# Mutations in a minibinder against a Ureaplasma PTS EIIB type-1 domain-containing protein

The target was a PTS EIIB type-1 domain-containing protein from Ureaplasma.

Target sequence: MKNWKIILLYIVTFSIAYWVMRKKAKQQAQIKNDNLIVSKKLPFSVDNFYAAVGSIFNIKETTSTLNTLKITLNDPSLFNQDQVIGLGAKGVMKNNSTFSIVFGDFATTLKDVINQDLANQNN

Starting binder sequence: SFEEYANILQFLMQLAAAGYNYPEEVFEDLKDMYGLDKNSEIYEFLKEIVEELAIIAEKVTDEEDKKFVNNLYNLVKGIVDEVEKEQ

Predicted starting complex, target first:
């Protein structure tokens, strides 16, 4: 525990300092959407999302919560985090082939569109 | 593992930068993705982060950096509180 704790404290301090310096080097205006209501309209074409994850054929399955899209990919190496963030993702978390993407109020709408498109391909 | 902790921390930092403070939903996401509970090493990791963030917040002088550190503290503390509710 103690050695593990010391290593984690060093990592936390370095990661936060690095993130702060990186934030200042990037720029200013980008984070804006903070609504927690379900949106019936997407702020982008769903084809842009498919490009960000490789293609619709790379999507194995998707579910959602109110604000989070959970997506499993056949080839997770095709996931482009910068493009997903550019579409409005507030955060992205990966575990193996599964990605949790916090999109906010349109996450459920996006899940529904994706699932409808997946169903249409299987017909 | 070290990669899991780094991924979780990066995710939480992204959310804090966006002003996203809904720890109940983030707790459920971490539970689903990484098995976060009172018995997990991730829970101990998050508790240590809360303590470290409190220290960092007092040392940071830039207003925007202080806002970010406070946002991250509130988010992570909220997640720890959610874990402790689950009993």
């Amino acid at each position: 525990m103690k050695n593990w704790k010391i290593i984690l404290l060093y990592i936390v301090t370095f990661s936060i300092a690095y993130w702060v310096m990186r934030k200042k080097a990037k720029q200013q205006a980008q984070i804006k959407n903070d609504n927690l209501i379900v949106s019936k309209k997407l702020p982008f074409s769903v084809d842009n999302f498919y490009a960000a994850v490789g293609s619709i054929f790379n999507i194995k399955e998707t579910t959602s919560t109110l604000n989070t899209l959970k997506i499993t990919l056949n080839d997770p190496s095709l996931f482009n985090q910068d493009q997903v963030i550019g579409l409005g993702a507030k955060g992205v978390m990966k575990n193996n082939s599964t990605f949790s993407i916090v999109f906010g109020d349109f996450a459920t709408t996006l899940k529904d569109v994706i699932n409808q498109d997946l169903a249409n391909q299987n017909n | 593992s070290f990669e899991e902790y780094a991924n979780i921390l990066q995710f939480l930092m992204q959310l804090a930068a966006a002003g996203y403070n809904y720890p109940e939903e983030v707790f459920e996401d971490l539970k689903d993705m990484y098995g976060l509970d009172k018995n997990s090493e991730i829970y101990e990791f998050l508790k240590e982060i809360v303590e470290e963030l409190a220290i960092i917040a007092e040392k940071v002088t830039d207003e925007e950096d202080k806002k970010f550190v406070n946002n991250l503290y509130n988010l992570v503390k909220g997640i720890v509180d959610e874990v402790e509710k689950e009993q």

No binding measurements entered this work; every structure and effect described was predicted.

## Step 1: p.Asp29Ile

The complex with the binder bearing p.Asp29Ile was predicted to be looser than with the template, here the starting design, which was kept. In binder helix 2, Asp29 had lain against target Met93 and hydrogen-bonded to target Ser100. Isoleucine lost both contacts and rested on target Thr68, to which binder Glu25 gained a hydrogen bond. In this setting, the new contacts apparently did not repay the loss.

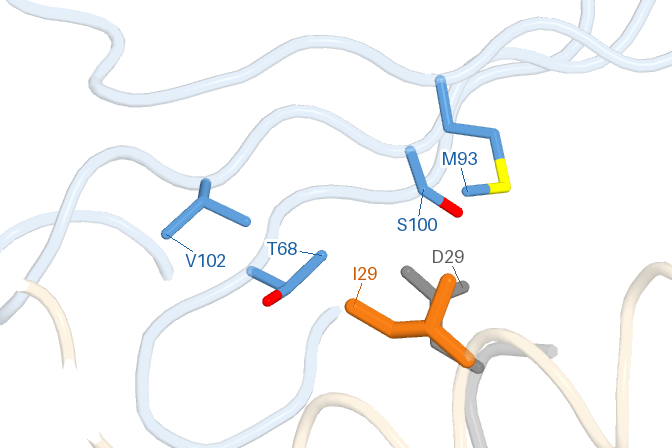
Binder p.Asp29Ile with target Thr68, Met93, Ser100 and Val102, showing the old side chain in gray, the new one in orange and target residues in blue. These views use one predicted model apiece and draw its polar contacts as dashes; the text goes by what most predictions agree on, which may be fewer bonds.

## Step 2: p.Glu44Tyr

Under p.Glu44Tyr, predicted affinity did not move appreciably, and the template stayed. Neither side chain at this helix 3 position made lasting contact with the target. The salt bridge from binder Glu48 to target Lys5 disappeared at no evident cost.

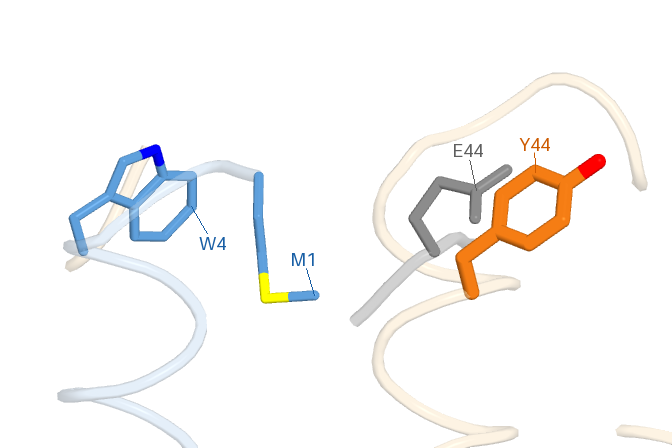
Binder p.Glu44Tyr with target Met1 and Trp4.

## Step 3: p.Tyr22Asp and p.Tyr34Met

When p.Tyr22Asp and p.Tyr34Met were made, predicted recognition of the target improved, and this variant became the template. In a binder loop, Tyr22 had leaned on target Leu36, whereas aspartate only grazed target Asn67. In helix 2, Met34 kept the tyrosine's contacts with target Met93 and Asn95 but not its hydrogen bond to the target Lys94 backbone.

Binder Tyr20 reached target Lys90 and binder Glu25 hydrogen-bonded to target Thr68, while binder Met33 left target Lys94 and Asn95. Flexible methionine may have suited the surface of this target strand, but the contributions of the two mutations could not be separated.

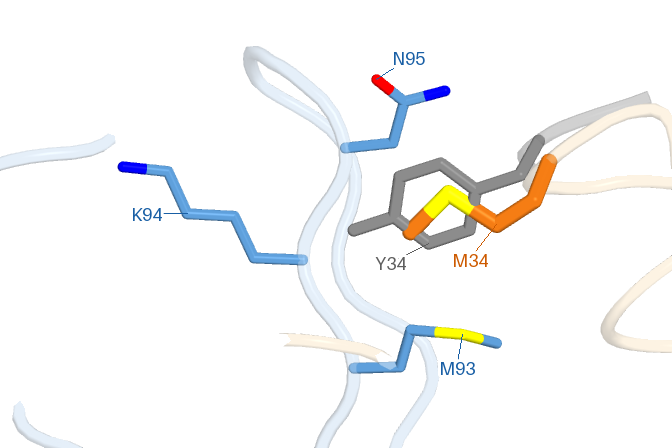
Binder p.Tyr34Met with target Met93, Lys94 and Asn95.

## Step 4: p.Gln14Trp, p.Met34Phe and p.Phe68Glu

The variant with p.Gln14Trp, p.Met34Phe and p.Phe68Glu had a sharply decreased predicted affinity relative to the template and was discarded. It could not be placed reliably on the target. In the template, binder Gln14 in helix 1 had touched target Trp19 and Gly91 and hydrogen-bonded to the target Val92 backbone. Binder Met34 had met target Met93 and Asn95, and binder Phe68 in helix 4 had covered target Trp19 and Val20. Bulky rings at the first two sites or a charge at the hydrophobic third could each have been responsible.

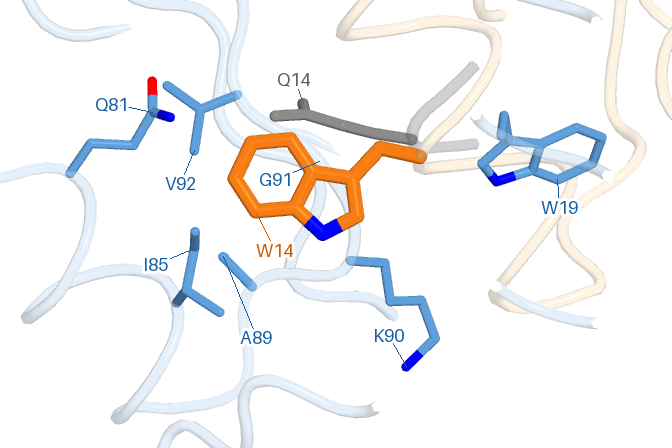
Binder p.Gln14Trp with target Trp19, Gln81, Ile85 and Ala89 to Val92.

## Step 5: p.Ile49Leu

The complex with the binder bearing p.Ile49Leu was predicted to be about as tight as with the template, which was retained. Ile49 in helix 3 had rested on target Val12, while leucine only brushed target Leu8. Binder Phe2 also lost target Ile11, and binder Met13 and Gln14 lost target Trp19. These contacts on the target's N-terminal helical stretch therefore seemed dispensable.

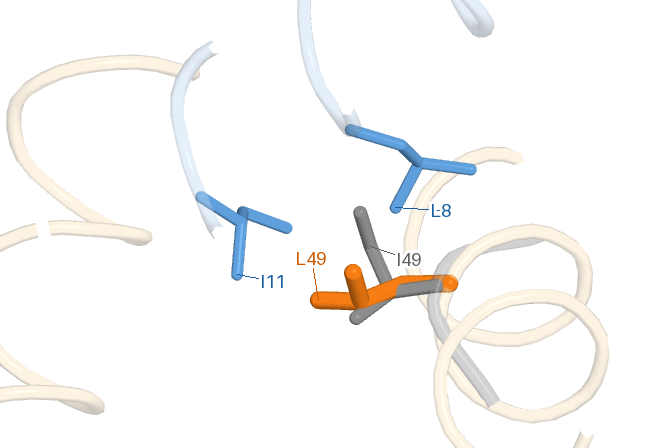
Binder p.Ile49Leu with target Leu8 and Ile11, the old binder superimposed on the new pose.

## Step 6: p.Met13Trp and p.Leu15Tyr

Under p.Met13Trp and p.Leu15Tyr, predicted affinity moved downward, and neither mutation was kept. In helix 1, Met13 had touched target Ser15, Ile16 and Trp19, of which tryptophan retained only Ser15. Tyr15 kept the leucine's contact with target Val102 but lost target Lys90. The binder settled in a different position, and its Asp29 exchanged a salt bridge with target Lys70 for a hydrogen bond to target Thr68. One or both rings were probably too large for the original fit.

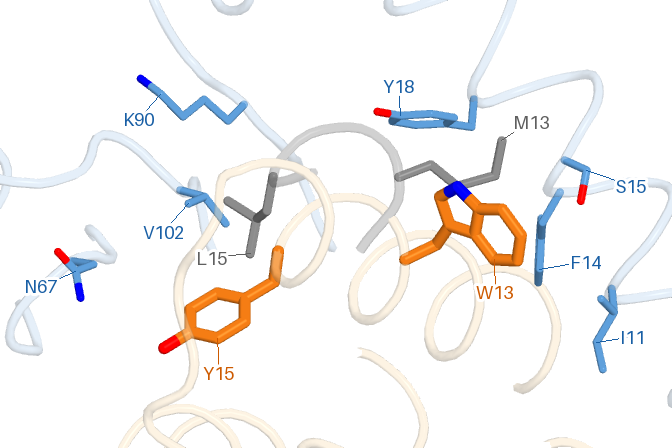
Binder p.Met13Trp and p.Leu15Tyr with target Ile11, Phe14, Ser15, Tyr18, Asn67, Lys90 and Val102.

## Step 7: p.Ala18Ser

With p.Ala18Ser, recognition of the target was predicted to continue essentially unaltered, so the template stood. Serine preserved the alanine's contact between helix 1 and target Lys90 and added a hydrogen bond to that residue's backbone. Binder Leu15 gained a main-chain hydrogen bond to the same lysine, but binder Asp29 lost its salt bridge with target Lys70. The gains and the loss may have cancelled.

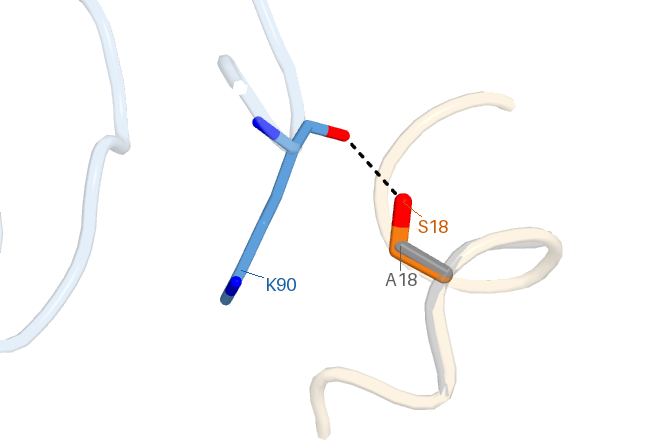
Binder p.Ala18Ser with target Lys90.

## Step 8: p.Tyr5Leu, p.Phe45Val and p.Asp65Thr

The variant with p.Tyr5Leu, p.Phe45Val and p.Asp65Thr roughly matched the template in predicted affinity and was not adopted. Binder Tyr5 in helix 1 and Phe45 in helix 3 had both touched target Leu8, and after mutation only Val45 did. In helix 4, threonine gave up the contact of Asp65 with target Val20 and its salt bridge with target Lys24, merely skimming target Trp19. Binder Glu48 moved onto target Leu8 and binder Glu64 paired with target Lys23, which may have compensated.

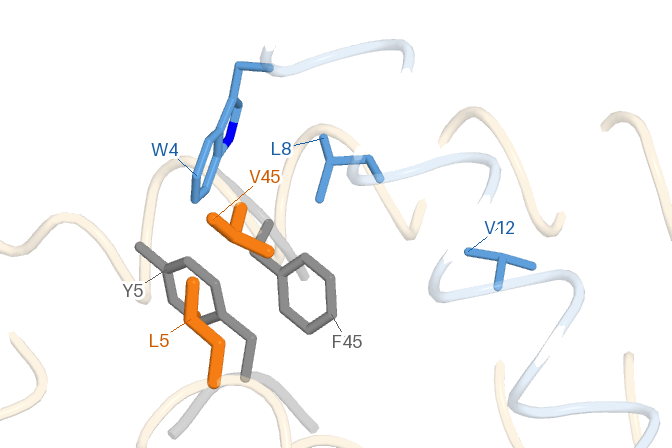
Binder p.Phe45Val and p.Tyr5Leu with target Trp4, Leu8 and Val12.

## Step 9: p.Leu15Glu

The complex with the binder bearing p.Leu15Glu was predicted to be much looser than with the template, and the mutation was rejected. Leu15 had lain against Lys90 and Val102 on the target's strands; with glutamate, no dependable binding arrangement emerged. Despite the nearby lysine, the site seemed to need a nonpolar side chain, probably because burying a carboxylate beside valine is costly.

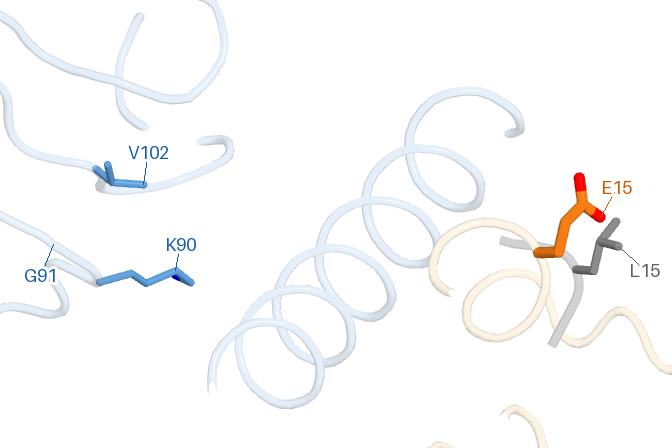
Binder p.Leu15Glu with target Lys90, Gly91 and Val102.

## Step 10: p.Gln14His

Under p.Gln14His, predicted affinity moved steeply downward, and the template was kept. The binder's placement became uncertain, leaving no trustworthy contacts for histidine. Glutamine had reached past target Gly91 to hydrogen-bond with the target Val92 backbone. Histidine is also polar, but its rigid ring probably could not reproduce that geometry, an explanation that would also fit tryptophan in step 4.

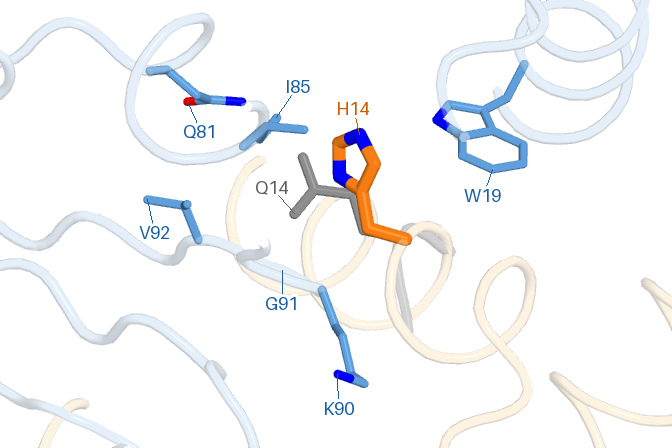
Binder p.Gln14His with target Trp19, Gln81, Ile85, Lys90, Gly91 and Val92.

## Step 11: p.Asp32Trp

When p.Asp32Trp was made, predicted recognition deteriorated, and the mutation was dropped. Asp32 in helix 2 had formed a salt bridge with target Lys70, whereas tryptophan simply lay against that lysine and target Thr98. Binder Met33 gained target Asn95 but lost Lys70, binder Asp29 lost target Met93, and binder Asp65 lost target Val20. The larger surface apparently could not replace the charge pair and the packing it disturbed.

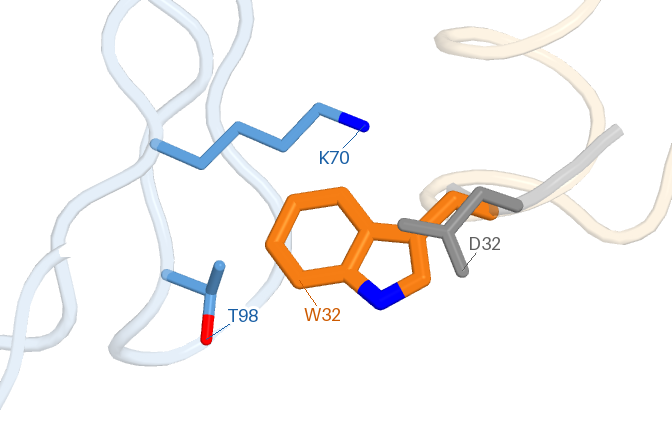
Binder p.Asp32Trp with target Lys70 and Thr98.

## Step 12: p.Asp29Ile

The variant with p.Asp29Ile, now built on the step 3 template, had increased predicted affinity and became the new template. Isoleucine gave up the aspartate's salt bridge with target Lys70 and hydrogen bond to target Ser100. Unlike in step 1, however, it held target Met93 while reaching target Thr68. Binder Ile8 also joined Met93 and binder Met33 regained target Lys94 and Asn95, although binder Phe2 and Met13 lost contacts on the target's N-terminal stretch.

The step 3 mutations may have allowed a fuller hydrophobic cluster around target Met93. The same substitution thus had opposite predicted effects in two backgrounds.

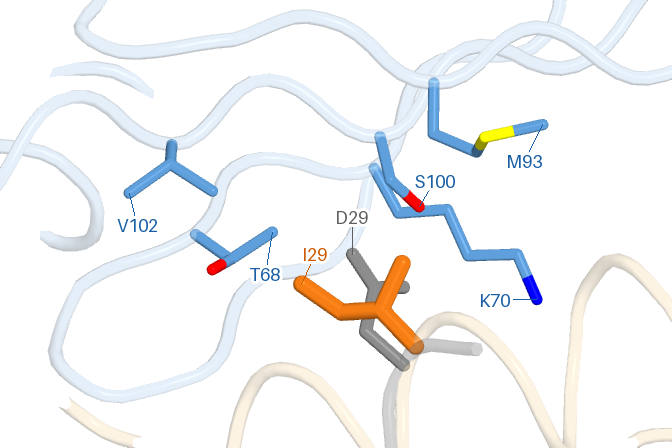
Binder p.Asp29Ile with target Thr68, Lys70, Met93, Ser100 and Val102.

## Step 13: p.Leu9Tyr and p.Met34Tyr

The complex with the binder bearing p.Leu9Tyr and p.Met34Tyr was predicted to be far looser than with the template, which remained in place. In helix 1, Tyr9 met target Val12 and Ser15 instead of the leucine's partner, target Thr13. Tyr34 kept target Met93 and restored the hydrogen bond to the target Lys94 backbone, but lost target Asn95. The binder was displaced, and its Met33 left target Phe99. Either ring could have disrupted the fit.

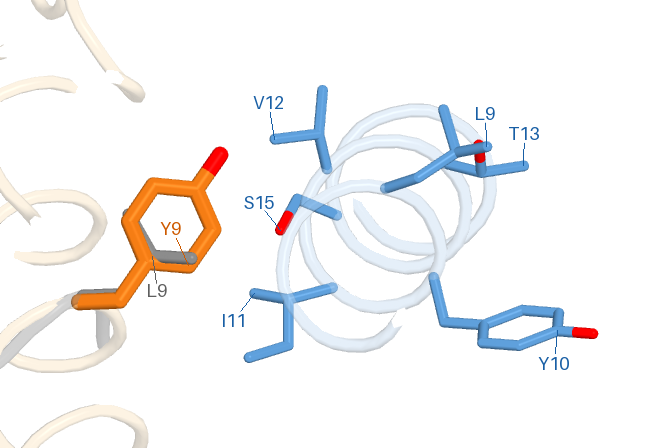
Binder p.Leu9Tyr with target residues Leu9 to Thr13 and Ser15.

## Step 14: p.Phe2Pro, p.Ile49Gly and p.Asp65Leu

Under p.Phe2Pro, p.Ile49Gly and p.Asp65Leu, predicted affinity barely moved, and none was carried forward. Binder positions 2 and 49 had no persistent target partner before or after. Leu65 gave up the aspartate's salt bridge with target Arg22 and lightly touched target Ser15. The binder repositioned, bringing its Met13, Glu52 and Ile56 against target Ile11, Trp4 and Leu8, respectively. This stretch of the target seemed to accept several comparable arrangements.

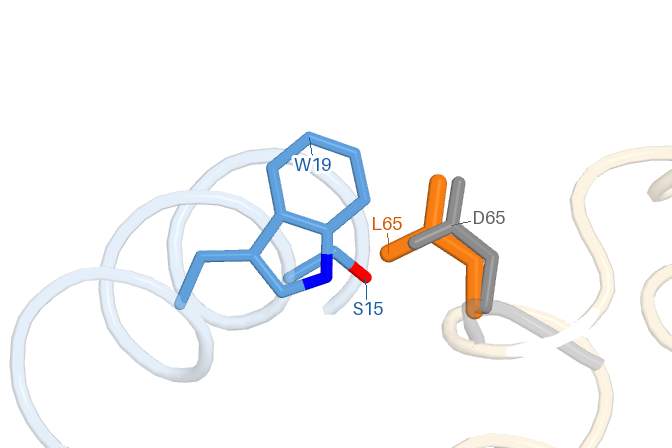
Binder p.Asp65Leu with target Ser15 and Trp19, the old binder superimposed on the new pose.

## Step 15: p.Ala18Ser, p.Asp65Leu and p.Ile79Val

With p.Ala18Ser, p.Asp65Leu and p.Ile79Val, recognition was predicted to improve, and all three entered the template. Ser18 again added a hydrogen bond to the target Lys90 backbone. Leu65 exchanged the salt bridge with target Arg22 for nonpolar contact with target Ala17, while position 79 in helix 4 stayed off the interface. Binder Phe2, Tyr5 and Leu15 gained target Trp4, Lys5 and Gly91, respectively.

The serine had been neutral alone, and the leucine had been part of a neutral set. The gain may have depended on the combination and could not be assigned to one mutation.

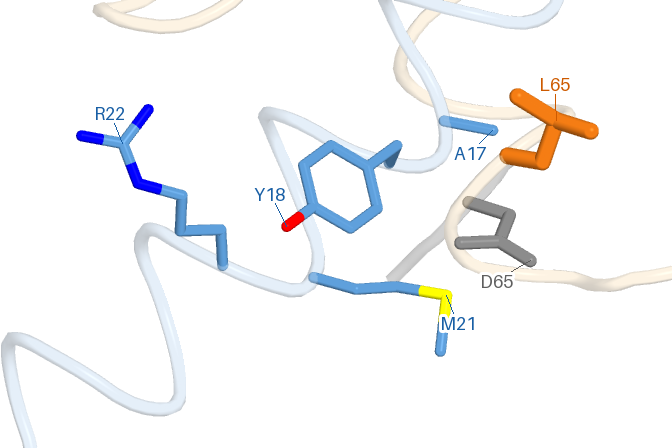
Binder p.Asp65Leu with target Ala17, Tyr18, Met21 and Arg22.

## Step 16: p.Asp37Thr

The variant with p.Asp37Thr approximately matched the template in predicted affinity and was set aside. Neither residue in this binder loop engaged the target, consistent with the lack of effect. Binder Phe68 lost target Val20 without apparent penalty.

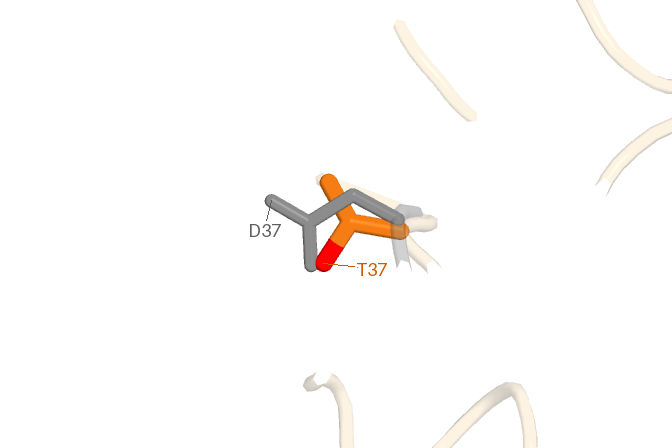
Binder p.Asp37Thr, with no target residue near enough to be drawn.

## Step 17: p.Glu48Gln, p.Ile56Glu and p.Phe68Tyr

The complex with the binder bearing p.Glu48Gln, p.Ile56Glu and p.Phe68Tyr was predicted to be about as tight as with the template, which was retained. In helix 3, Gln48 lost a marginal contact with target Lys5, and Glu56 grazed target Leu9 instead of resting on target Thr13. Tyr68 left target Ile16 and Val20 and just reached target Lys23. Binder Met13 also left Ile16, but binder Leu65 and Val69 moved onto it, possibly making up for the losses.

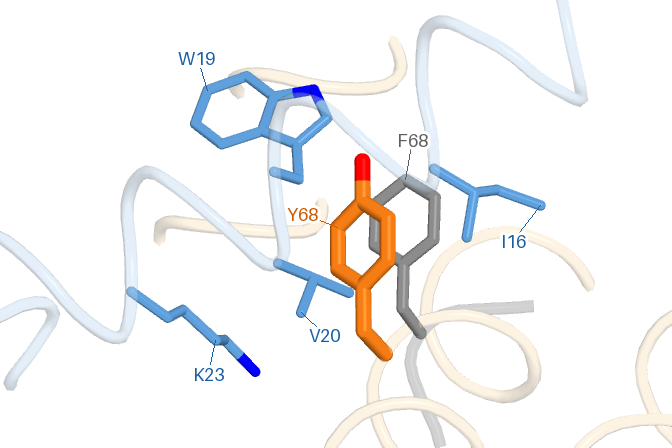
Binder p.Phe68Tyr with target Ile16, Trp19, Val20 and Lys23.

## Step 18: p.Leu9Ile, p.Met33Phe and p.Met34Tyr

Under p.Leu9Ile, p.Met33Phe and p.Met34Tyr, predicted affinity moved far downward, and the template was kept. Ile9 lost the leucine's contacts with target Leu8 and Val12. Phe33 retained the methionine's contacts, from target Met93 to Asn95 and Thr98 to Ser100, while Tyr34 again traded target Asn95 for a hydrogen bond to the target Lys94 backbone. Binder Ile8 and Leu30 came away from target Met93, and binder Ile29 from target Thr68. The adjacent rings may have pried this cluster apart, although the change at position 9 could also have contributed.

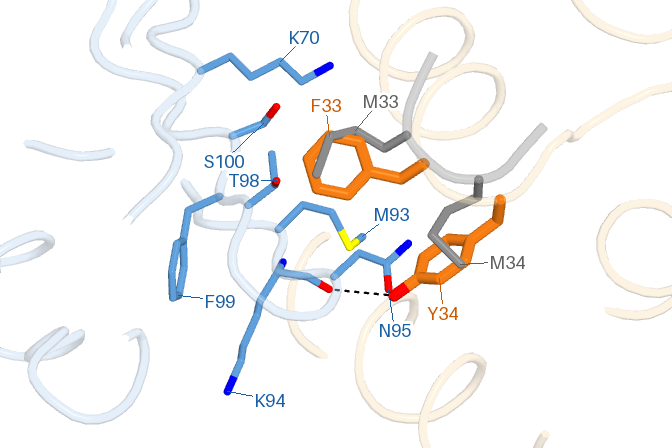
Binder p.Met33Phe and p.Met34Tyr with target Lys70, Met93 to Asn95 and Thr98 to Ser100.

## The resulting design

The step 15 template was the best overall, with a confidently modelled interface and much better predicted binding than the starting design. It carried p.Ala18Ser, p.Tyr22Asp, p.Asp29Ile, p.Tyr34Met, p.Asp65Leu and p.Ile79Val.

Final binder sequence: SFEEYANILQFLMQLAASGYNDPEEVFEILKDMMGLDKNSEIYEFLKEIVEELAIIAEKVTDEELKKFVNNLYNLVKGVVDEVEKEQ

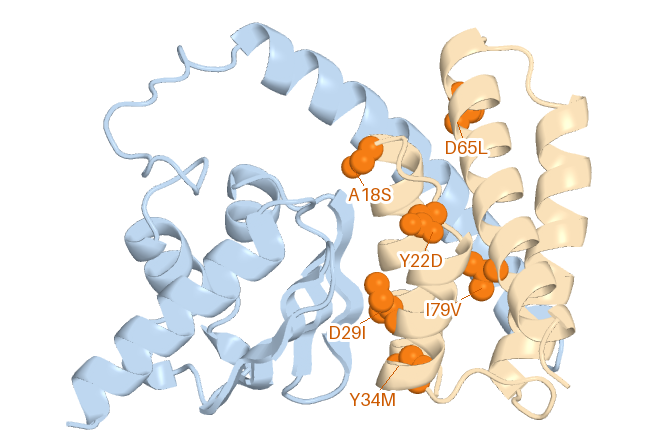
The whole final complex, with the target in pale blue, the binder in pale orange and side chains that differ from the start as orange spheres.

## What the predictions favored

The predictions favored a close fit of binder helices 1 and 2 to the target's strands. Single mutations supported glutamine at binder position 14 for the target Val92 backbone, nonpolar leucine at 15 against target Lys90 and Val102, and aspartate at 32 opposite target Lys70. Around target Met93, the best design placed hydrophobic Ile8, Phe11, Ile29, Leu30, Met33 and Met34, although Ile29 helped only after the step 3 mutations. Binder Ser18 and Glu25 supplied hydrogen bonds alongside this cluster.

The target's N-terminal helical stretch was more permissive. The best design met it largely with nonpolar side chains, including binder Leu9, Met13, Leu65 and Phe68, but individual contacts and salt bridges there often changed with little predicted effect.

The predictions argued against a ring at binder position 14, a negative charge at 15 and tryptophan in place of the acid at 32. Every variant that put an aromatic residue in place of binder Met34 also fared much worse, though always alongside other mutations.